Scientist: The target is toxin HicA: MTTPQKYRDVARFLRSRGWERTRQRGSHEVWSRTGGGAAFTLAQHRGEVSPGLIRQLQAAFDDTPSEWN

The starting antibody Fv, numbered sequentially along each chain, is: VH: EVQLVQSGAEVKKPGASVKVSCKASGYTFTKLEIHWVRQAPGQGLEWIGGIYPGSGYTKYRQKFQGRVTMTADTSTSTVYMELSSLRSEDTAVYYCARGNPPDYDTDKNSGLAVWGQGTLVTVSS VL: DVQVTQSPSSLSASVGDRVTITCRSSQSRHNGFIIKSVSWYLHKPGKAPQLLIYEISNRASGVPDRFSGSGSGTDFTLTISSLQPEDFATYYCMQSYGETLTFGQGTKVEIK

This is the structural model for those sequences.
């Protein structure tokens, strides 16, 4: 069962994979690869990323933190 | 001026390994991915893999998994691509390439905008 | 992995012709979480590839406005509105999805 994760932990993971936040408007952000050109939208609520978004990250990235399970 | 300067041409026998270097200058080395792309004679461009020097994270095309290793040396701003168990079909020009930073005002990204000069690797018996 | 098929593999054209090259992938751009990026490159023998178009429709710096890109879903197009002598080259599309990149097979544009 996937649980909410702290935004700062998700952001640290994404930066370790070469992604950066390129735009922010409130709780919605665009994250982009620093050299590859892909992008996605991340949302947070009260400093947390929802289990639904965490599942999407797990489907899109290899070897996501085991703590996200 | 952003530059990627690659090591010189190599001639190898089948079964050997080759290690090609790509020295980056003109930007913050740890902030942008570097990718390796090759072109064999009469063939198209083929992505081999990439490395993010900021963390050392690598991703390889599945076809090369197990034969390729990419590393980054932040003290010299140099990435390396090592390809082992060479075969004649690995004869190609090998390029390193870097993308541009994302455009923070438009959320748009660049493709691979900066390329090294290429390194010819010839594998022959 | 994503399959990227480019067509045609070659074409012959005259200076002034309109040229259209297509790039098709096995994965839709509308996979709602990760928006893939499509870029186009020009490649001449003995030179490194040159970025022409990034993120589907944006021209790279210094690229003439006769080059344009479009597309959505699985189908993307590079158009050269009026072919010039310096445009005879091989063209590649590249798709970026998640952590991987994939090139099309290339399209050689030759003088008629």
């Amino acid at each position: 069962m996937t649980t909410p994760q702290k935004y700062r932990d998700v952001a640290r993971f994404l930066r370790s994979r070469g992604w950066e936040r390129t735009r922010q408007r409130g709780s919605h952000e665009v994250w982009s690869r620093t050299g590859g050109g892909a992008a996605f939208t991340l949302a947070q609520h009260r400093g947390e990323v929802s289990p639904g978004l965490i599942r999407q990250l797990q489907a899109a990235f290899d070897d996501t933190p085991s703590e996200w399970n | 001026e952003v530059q990627l300067v690659q090591s010189g041409a190599e001639v190898k026998k089948p079964g050997a390994s080759v290690k090609v270097s790509c020295k980056a200058s003109g930007y913050t080395f740890t902030k942008l991915e570097i990718h390796w792309v090759r072109q064999a004679p009469g063939q198209g461009l083929e992505w081999i893999g990439g490395i993010y020097p900021g963390s050392g994270y690598t991703k390889y095309r599945q076809k090369f998994q197990g034969r390729v290793t990419m590393t980054a040396d932040t003290s010299t701003s140099t990435v390396y691509m090592e390809l082992s168990s060479l075969r004649s079909e690995d004869t190609a020009v090998y390029y390193c390439a870097r993308g541009n930073p994302p455009d923070y005002d438009t959320d748009k990204n660049s493709g691979l905008a900066v390329w090294g000069q290429g390194t010819l690797v010839t594998v022959s018996s | 992995d994503v399959q990227v098929t480019q067509s045609p593999s070659s074409l012959s054209a005259s200076v002034g012709d309109r040229v259209t090259i297509t790039c098709r992938s096995s994965q839709s751009r509308h996979n709602g979480f990760i928006i893939k990026s499509v870029s186009w490159y020009l490649h001449k023998p003995g030179k490194a590839p040159q970025l022409l178009i990034y993120e589907i429709s944006n021209r790279a710096s210094g690229v003439p406005d006769r080059f344009s890109g479009s597309g959505s879903g699985t189908d993307f197009t590079l158009t050269i509105s009026s072919l010039q002598p310096e445009d005879f080259a091989t063209y590649y599309c590249m798709q970026s999805y998640g952590e991987t990149l994939t090139f099309g097979q290339g399209t050689k544009v030759e003088i008629k």

Colleague: All structures and effects on binding here are computed predictions, not measurements.

Scientist: Will heavy-chain Ser110→Tyr with light-chain Phe33→Tyr/Glu99→Gln engage the target more strongly? The serine grazes target Gly36 and Gly37, the phenylalanine lies against target Phe40, Leu53, Gln56 and Leu57, and the glutamate forms a salt bridge with target Arg17.

Colleague: No, about as strongly, by prediction, so the starting design remains the template. Heavy-chain Tyr110 finds no steady partner, and light-chain Tyr33 trades target Phe40 and Leu57 for Thr41. Light-chain Gln99 hydrogen-bonds to target Trp19 and the Arg17 backbone, perhaps offsetting the lost salt bridge.

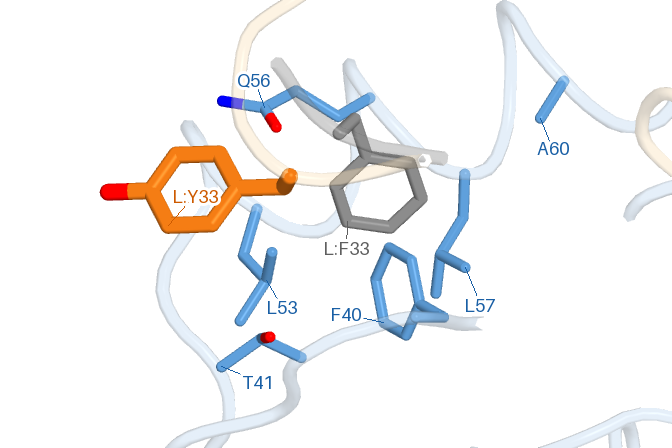
Light-chain Phe33→Tyr, with the old side chain gray, the new one orange, and target residues including Phe40, Thr41 and Leu53 blue. Each close-up shows one of several predicted models, with close polar atoms joined by dashes; some don't hold up in repeat predictions, and the text doesn't count them.

Scientist: Does heavy-chain Leu32→Asn/Gly111→His give the target a stronger partner? The leucine rests on target Thr34, and the glycine brushes target Gly35.

Colleague: No, a far weaker one is predicted, with no reliable pose. Lost nonpolar packing or crowding by histidine could be responsible.

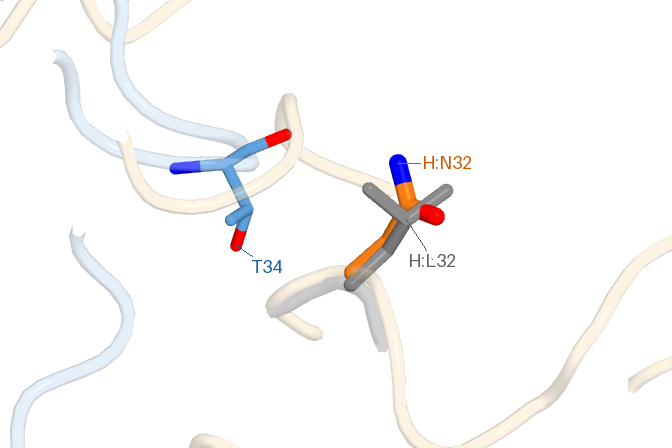
Heavy-chain Leu32→Asn, overlaid on the template's pose beside target Thr34.

Scientist: How would heavy-chain Lys31→Leu/Glu33→Gln/Pro102→Glu affect complex formation? The lysine skims target Thr34, the glutamate pairs with target Arg33, and the proline sits against target Thr22 and Thr34.

Colleague: Complex formation is predicted to be strongly disfavoured. No dependable pose emerges, so contacts cannot tell us which substitution matters.

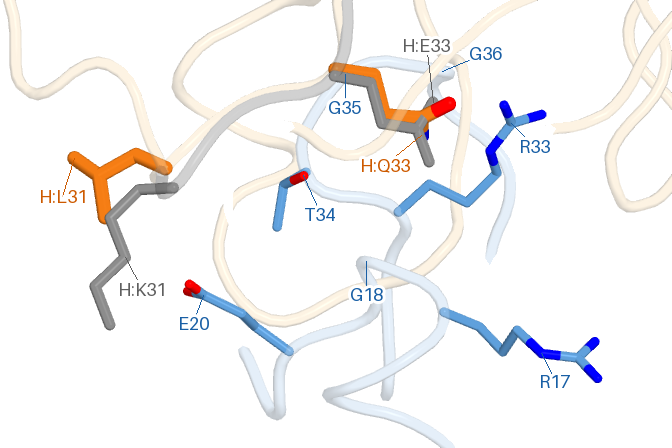
Heavy-chain Lys31→Leu/Glu33→Gln, overlaid on the template's pose near target Arg33 and Thr34.

Scientist: Is heavy-chain Tyr104→Val with light-chain Leu101→Phe likely to gain or lose affinity? The tyrosine hydrogen-bonds to target Glu20 and leans on Thr22, while the leucine just reaches target Arg33.

Colleague: Likely neither; predicted affinity holds, and the template stays. The valine only grazes target Arg21 and Thr22, but the phenylalanine settles against target Arg33 and Gly36, possibly compensating.

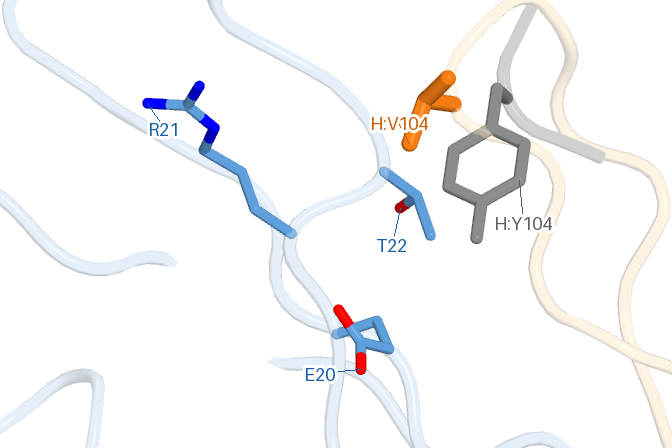
Heavy-chain Tyr104→Val beside target Glu20, Arg21 and Thr22.

Scientist: Does light-chain Ile34→Trp/Ser96→Tyr damage binding? The isoleucine touches target Ala60, and the serine hydrogen-bonds to the target Gly36 backbone.

Colleague: It doesn't; modelled binding is stable, and the template is unchanged. The tryptophan spans target Trp19, Phe40, Ala60 and Phe61, and the tyrosine lies along target Gly36 to Ala38. Hydrogen bonds from light-chain Ser96 and heavy-chain Asn109 disappear, which may cancel the added packing.

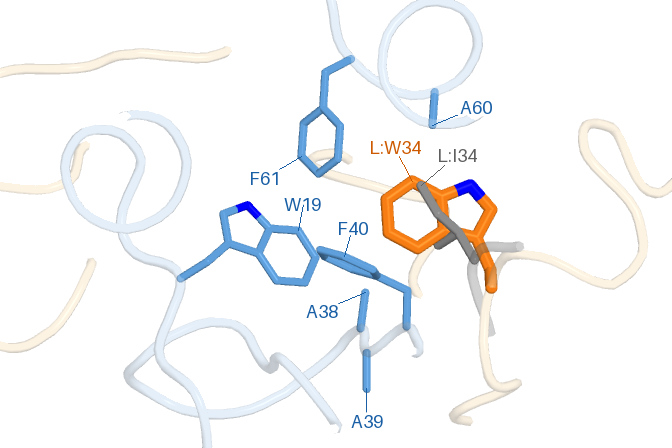
Light-chain Ile34→Trp among target Trp19, Phe40, Ala60 and Phe61.

Scientist: With heavy-chain Gly99→Trp and light-chain Ser96→His, is binding tightened or loosened? The glycine lightly touches target Thr34 and Gly35, and the serine has that bond to target Gly36.

Colleague: Greatly loosened, the prediction suggests, and no trustworthy pose remains. Since light-chain position 96 accommodates tyrosine, the likelier cause is tryptophan crowding the target's glycine-rich loop.

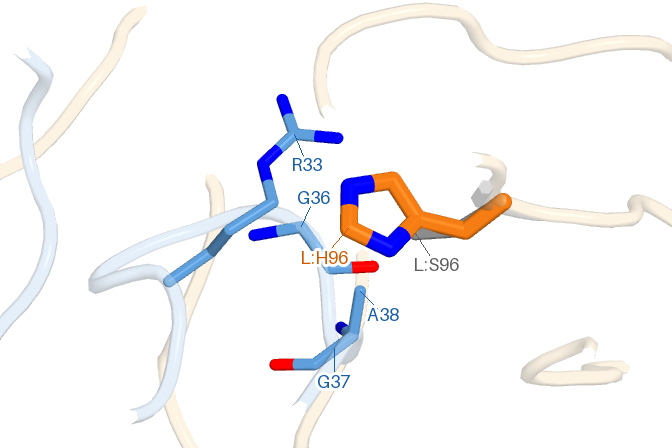
Light-chain Ser96→His, overlaid on the template's pose near target Gly36 and Gly37.

Scientist: Will heavy-chain Glu33→His with light-chain Thr100→Ser engage the target more strongly? The glutamate makes a salt bridge with target Arg33, which the threonine only brushes.

Colleague: Yes, more strongly in the prediction, and this variant becomes the template. The histidine fits against target Gly18 and Arg33 and hydrogen-bonds to Thr34 and the Arg17 backbone. The serine's contact stays marginal, so the polar ring plausibly repays the lost salt bridge, though neither substitution is tested alone.

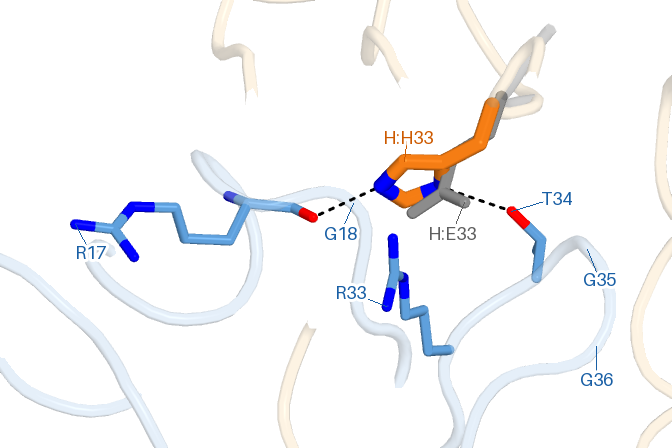
Heavy-chain Glu33→His among target Arg17, Gly18, Arg33 and Thr34.

Scientist: Does heavy-chain His33→Tyr/Asn109→His make a stronger partner than this template? The histidine has those contacts, and the asparagine touches target Ser32 and bonds to the Ala38 backbone.

Colleague: No, an equivalent one is predicted, so neither is kept. The tyrosine retains the bond to target Arg17 but loses that to Thr34. Heavy-chain His109 bonds to target Ser32 and touches Ala39, perhaps an even exchange.

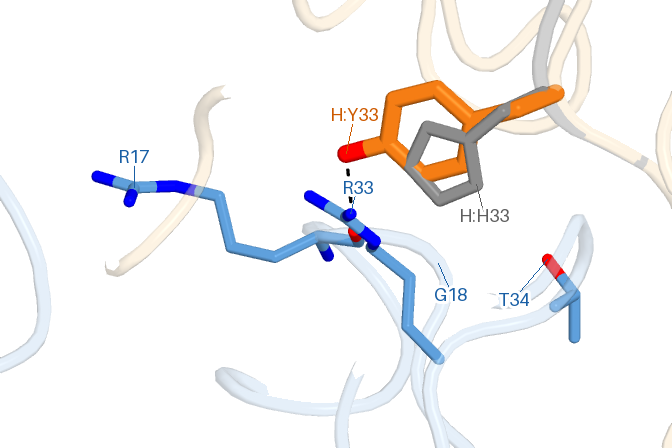
Heavy-chain His33→Tyr beside target Arg17, Gly18, Arg33 and Thr34.

Scientist: What would heavy-chain Pro102→Ile with light-chain Gly98→Ala do to complex formation? The proline contacts target Thr22 and Thr34; the glycine scarcely reaches target Trp19, Arg33 and Ala60.

Colleague: Complex formation is predicted to be favoured, and both join the template. The isoleucine covers target Thr22, Ser32, Arg33 and Thr34. The alanine meets target Ala60 and Phe61 while its backbone bonds to target Arg33. Both may fill spare space with nonpolar atoms.

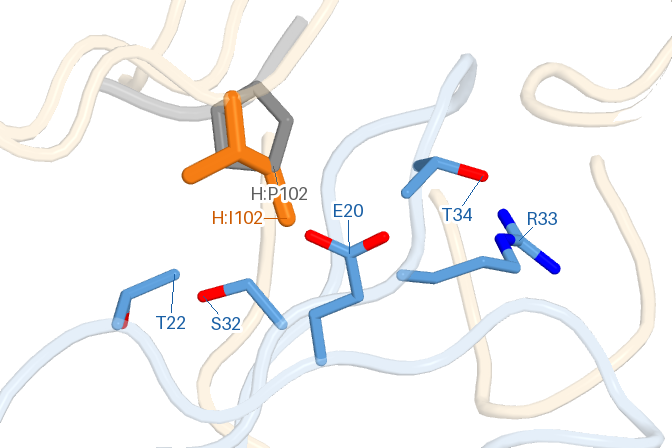
Heavy-chain Pro102→Ile beside target Thr22, Ser32, Arg33 and Thr34.

Scientist: Would heavy-chain Lys31→His with light-chain Phe33→Met/Ser100→Glu gain or lose affinity? The lysine's backbone bonds to target Thr34, the phenylalanine occupies the patch around target Leu53, and the serine grazes target Arg33.

Colleague: It is expected to lose affinity. The histidine lacks that backbone bond, the methionine misses target Leu53, and the glutamate has no lasting contact. Light-chain Tyr97 also loses its backbone bond to target Arg33, so several small losses may add up.

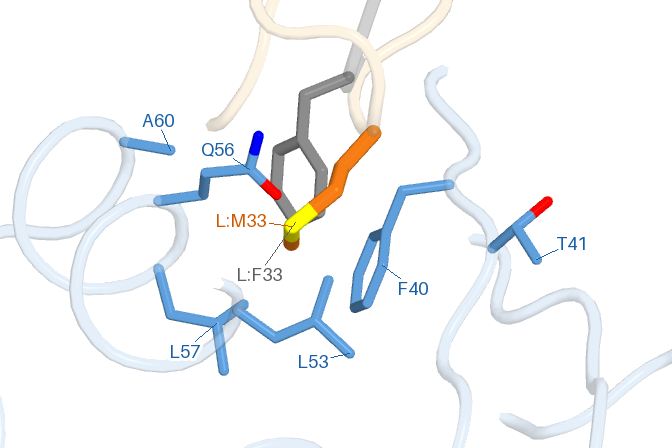
Light-chain Phe33→Met near target Phe40, Leu53, Gln56 and Leu57.

Scientist: Does heavy-chain Thr106→Ser with light-chain Ile35→Lys harm binding? The threonine has no steady contact; the isoleucine rests on target Ala39, and their backbones hydrogen-bond.

Colleague: It doesn't; predicted binding is stable, and the template stands. The serine skims target Arg23, and the lysine preserves both contacts with target Ala39. A backbone bond probably depends little on the side chain.

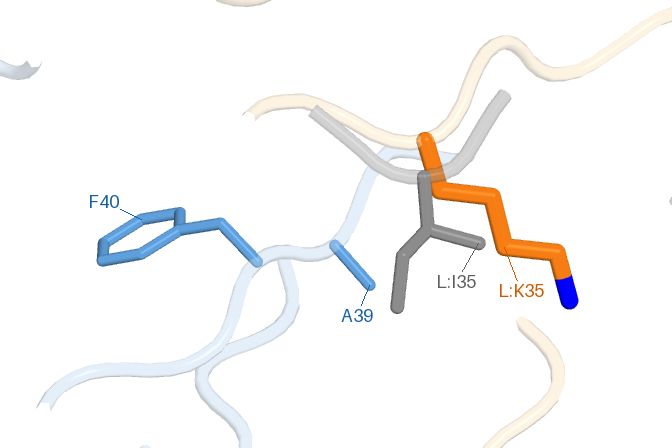
Light-chain Ile35→Lys beside target Ala39 and Phe40.

Scientist: Does heavy-chain Ile102→Gln with light-chain Glu99→Asp/Leu101→Ile tighten or loosen binding? The isoleucine covers target Thr22 and Ser32 to Thr34, the glutamate engages target Arg17, Phe61 and Asp62, and the leucine brushes target Arg33 and Gly36.

Colleague: It loosens predicted binding sharply. The glutamine keeps only target Thr22, the shorter aspartate bonds to target Trp19 but loses the Arg17 salt bridge, and light-chain Ile101 remains peripheral. An earlier variant tolerates losing that bridge, so reduced packing at heavy-chain position 102 may matter more.

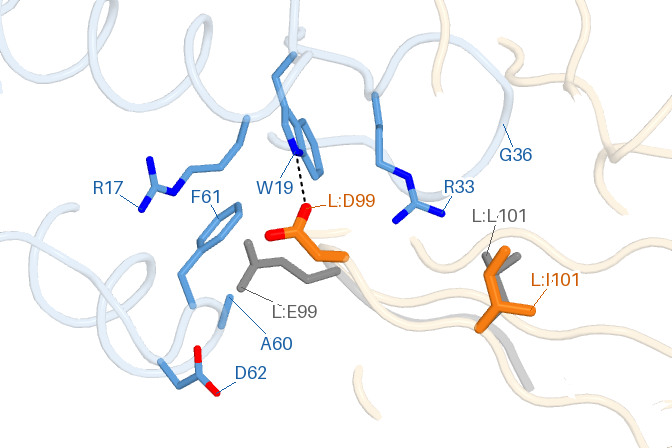
Light-chain Glu99→Asp/Leu101→Ile near target Arg17, Trp19, Arg33 and Phe61.

Scientist: Will heavy-chain Leu32→Phe/Ile102→Val/Tyr104→Glu strengthen engagement? The leucine touches target Thr34, the tyrosine target Thr22, and the isoleucine both, plus target Ser32 and Arg33.

Colleague: No, the modelled variant engages far less strongly. The pose shifts, the phenylalanine and glutamate lack steady contacts, and the valine hardly reaches target Thr34. Packing around these two threonines may help position the antibody.

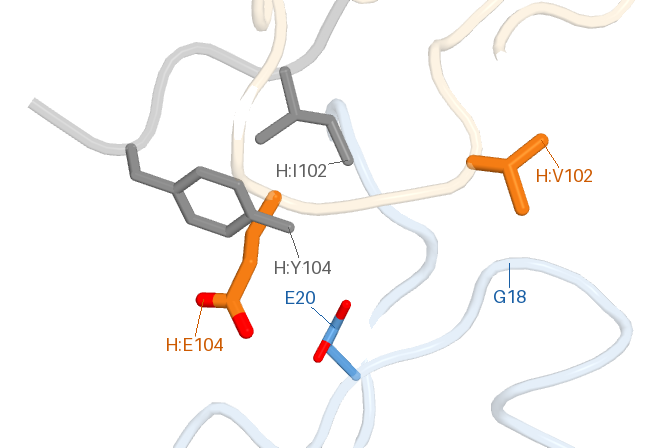
Heavy-chain Ile102→Val/Tyr104→Glu near target Gly18 and Glu20, with the template overlaid on the new pose.

Scientist: Does light-chain Ser37→Gly/Met94→Thr offer the target a stronger partner? The serine lies against target Gly37, and the methionine has no regular contact.

Colleague: No, a comparable one by prediction, so the template stays. Neither new residue holds the target. Heavy-chain Asn100 gains a backbone bond to target Gly35 while heavy-chain His33 loses its bond to target Thr34, suggesting rearrangements that balance.

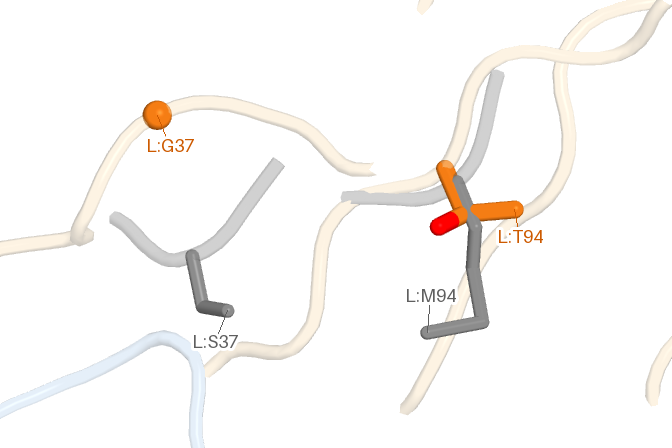
Light-chain Ser37→Gly/Met94→Thr, with the template overlaid on the new pose and no target residue close enough to draw.

Scientist: What is expected of complex formation with light-chain Asn31→Arg/Ile35→Lys/Lys36→Phe? Only the isoleucine has a steady partner, target Ala39.

Colleague: It is predicted to be favoured, and all three enter the template. The arginine makes no stable contact, the new lysine keeps just the backbone bond to target Ala39, and the phenylalanine grazes target Gly37. Heavy-chain Lys59 adds packing against target Asp62, but the contacts do not clearly explain the gain.

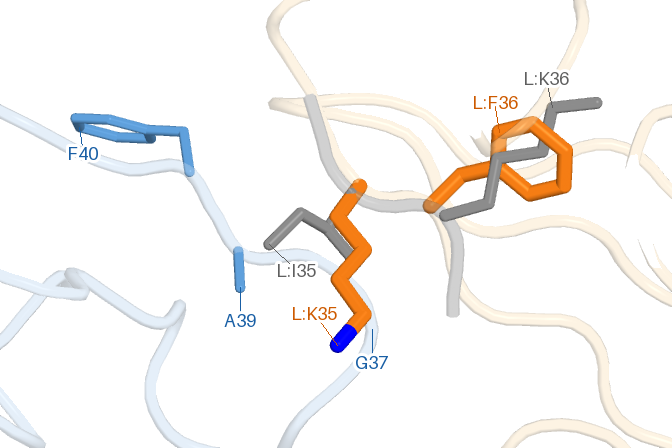
Light-chain Ile35→Lys/Lys36→Phe near target Gly37, Ala39 and Phe40.

Scientist: Is heavy-chain Asn109→Pro with light-chain Lys35→Ile likely to gain or lose affinity? The asparagine lightly touches target Ser32, Arg33 and Gly36 to Ala38; the lysine has that bond to target Ala39.

Colleague: It is predicted to lose a great deal. The isoleucine keeps the bond, the proline presses on target Gly37, and heavy-chain Ile102 loses target Arg33. Because the opposite light-chain swap appears neutral in an earlier variant, proline distorting the heavy-chain loop seems the likelier cause.

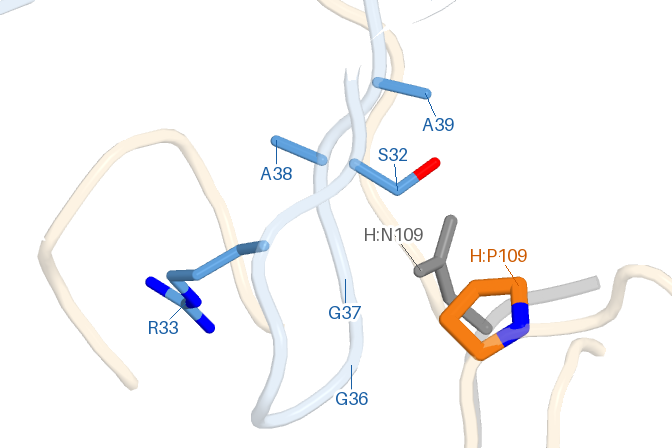
Heavy-chain Asn109→Pro near target Ser32, Arg33, Gly37 and Ala38.

Scientist: Does heavy-chain His33→Tyr/Tyr57→Glu/Asn109→Thr damage binding? The histidine bonds to the backbones of target Arg17 and Thr34, the tyrosine lies against and bonds to target Arg17, and the asparagine has those light contacts.

Colleague: It does; predicted binding suffers badly. Heavy-chain Tyr33 lacks the bond to target Thr34, although an earlier variant tolerates that. The glutamate gains a salt bridge with target Arg17, and the threonine bonds to the target Gly37 backbone. Losses elsewhere may outweigh these: heavy-chain Tyr52 leaves target Arg17, and contacts with target Asp62 thin out.

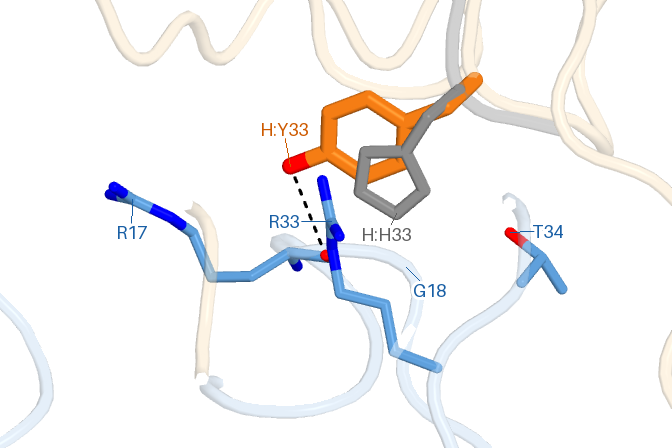
Heavy-chain His33→Tyr near target Arg17, Gly18, Arg33 and Thr34.

Scientist: Which design comes out best overall?

Colleague: The current template, carrying heavy-chain Glu33→His/Pro102→Ile and light-chain Asn31→Arg/Ile35→Lys/Lys36→Phe/Gly98→Ala/Thr100→Ser, is predicted to bind far better than the start. Its sequence is: VH: EVQLVQSGAEVKKPGASVKVSCKASGYTFTKLHIHWVRQAPGQGLEWIGGIYPGSGYTKYRQKFQGRVTMTADTSTSTVYMELSSLRSEDTAVYYCARGNPIDYDTDKNSGLAVWGQGTLVTVSS VL: DVQVTQSPSSLSASVGDRVTITCRSSQSRHRGFIKFSVSWYLHKPGKAPQLLIYEISNRASGVPDRFSGSGSGTDFTLTISSLQPEDFATYYCMQSYAESLTFGQGTKVEIK

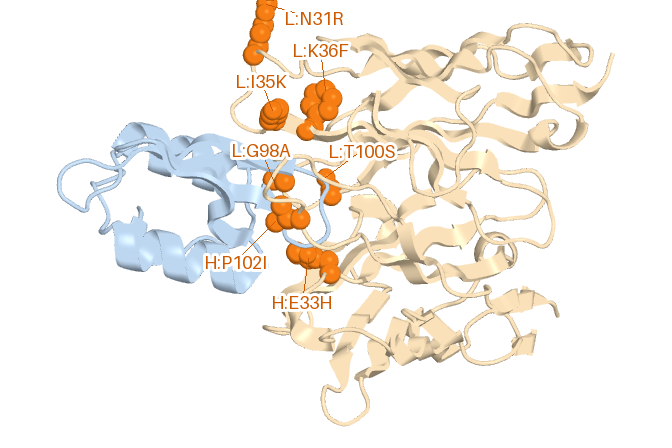
The final complex, with the target pale blue, the binder pale orange, and side chains that differ from the start as orange spheres.

Scientist: What does this target want from a binder?

Colleague: The predictions favour a close fit around target Arg33 and Thr34, with a hydrogen-bonding ring at heavy-chain position 33, isoleucine at heavy-chain 102 and heavy-chain Leu32 retained. On the target's nonpolar surface, they favour an aromatic ring at light-chain 33 by target Leu53, and alanine at light-chain 98 against target Ala60 and Phe61.

They also favour keeping the surrounding polar contacts: heavy-chain Tyr57 and light-chain Glu99 with target Arg17, heavy-chain Lys59 with target Asp62, and heavy-chain Asp107 with target Arg23. Light-chain position 35 holds target Ala39 through its backbone, as either isoleucine or lysine.

Predicted binding falls sharply in variants with bulk replacing heavy-chain Gly99 or Gly111, polar side chains at heavy-chain 102, or proline at heavy-chain 109, and an added salt bridge or larger ring guarantees no gain. Every variant combines substitutions, so each of these preferences remains an inference.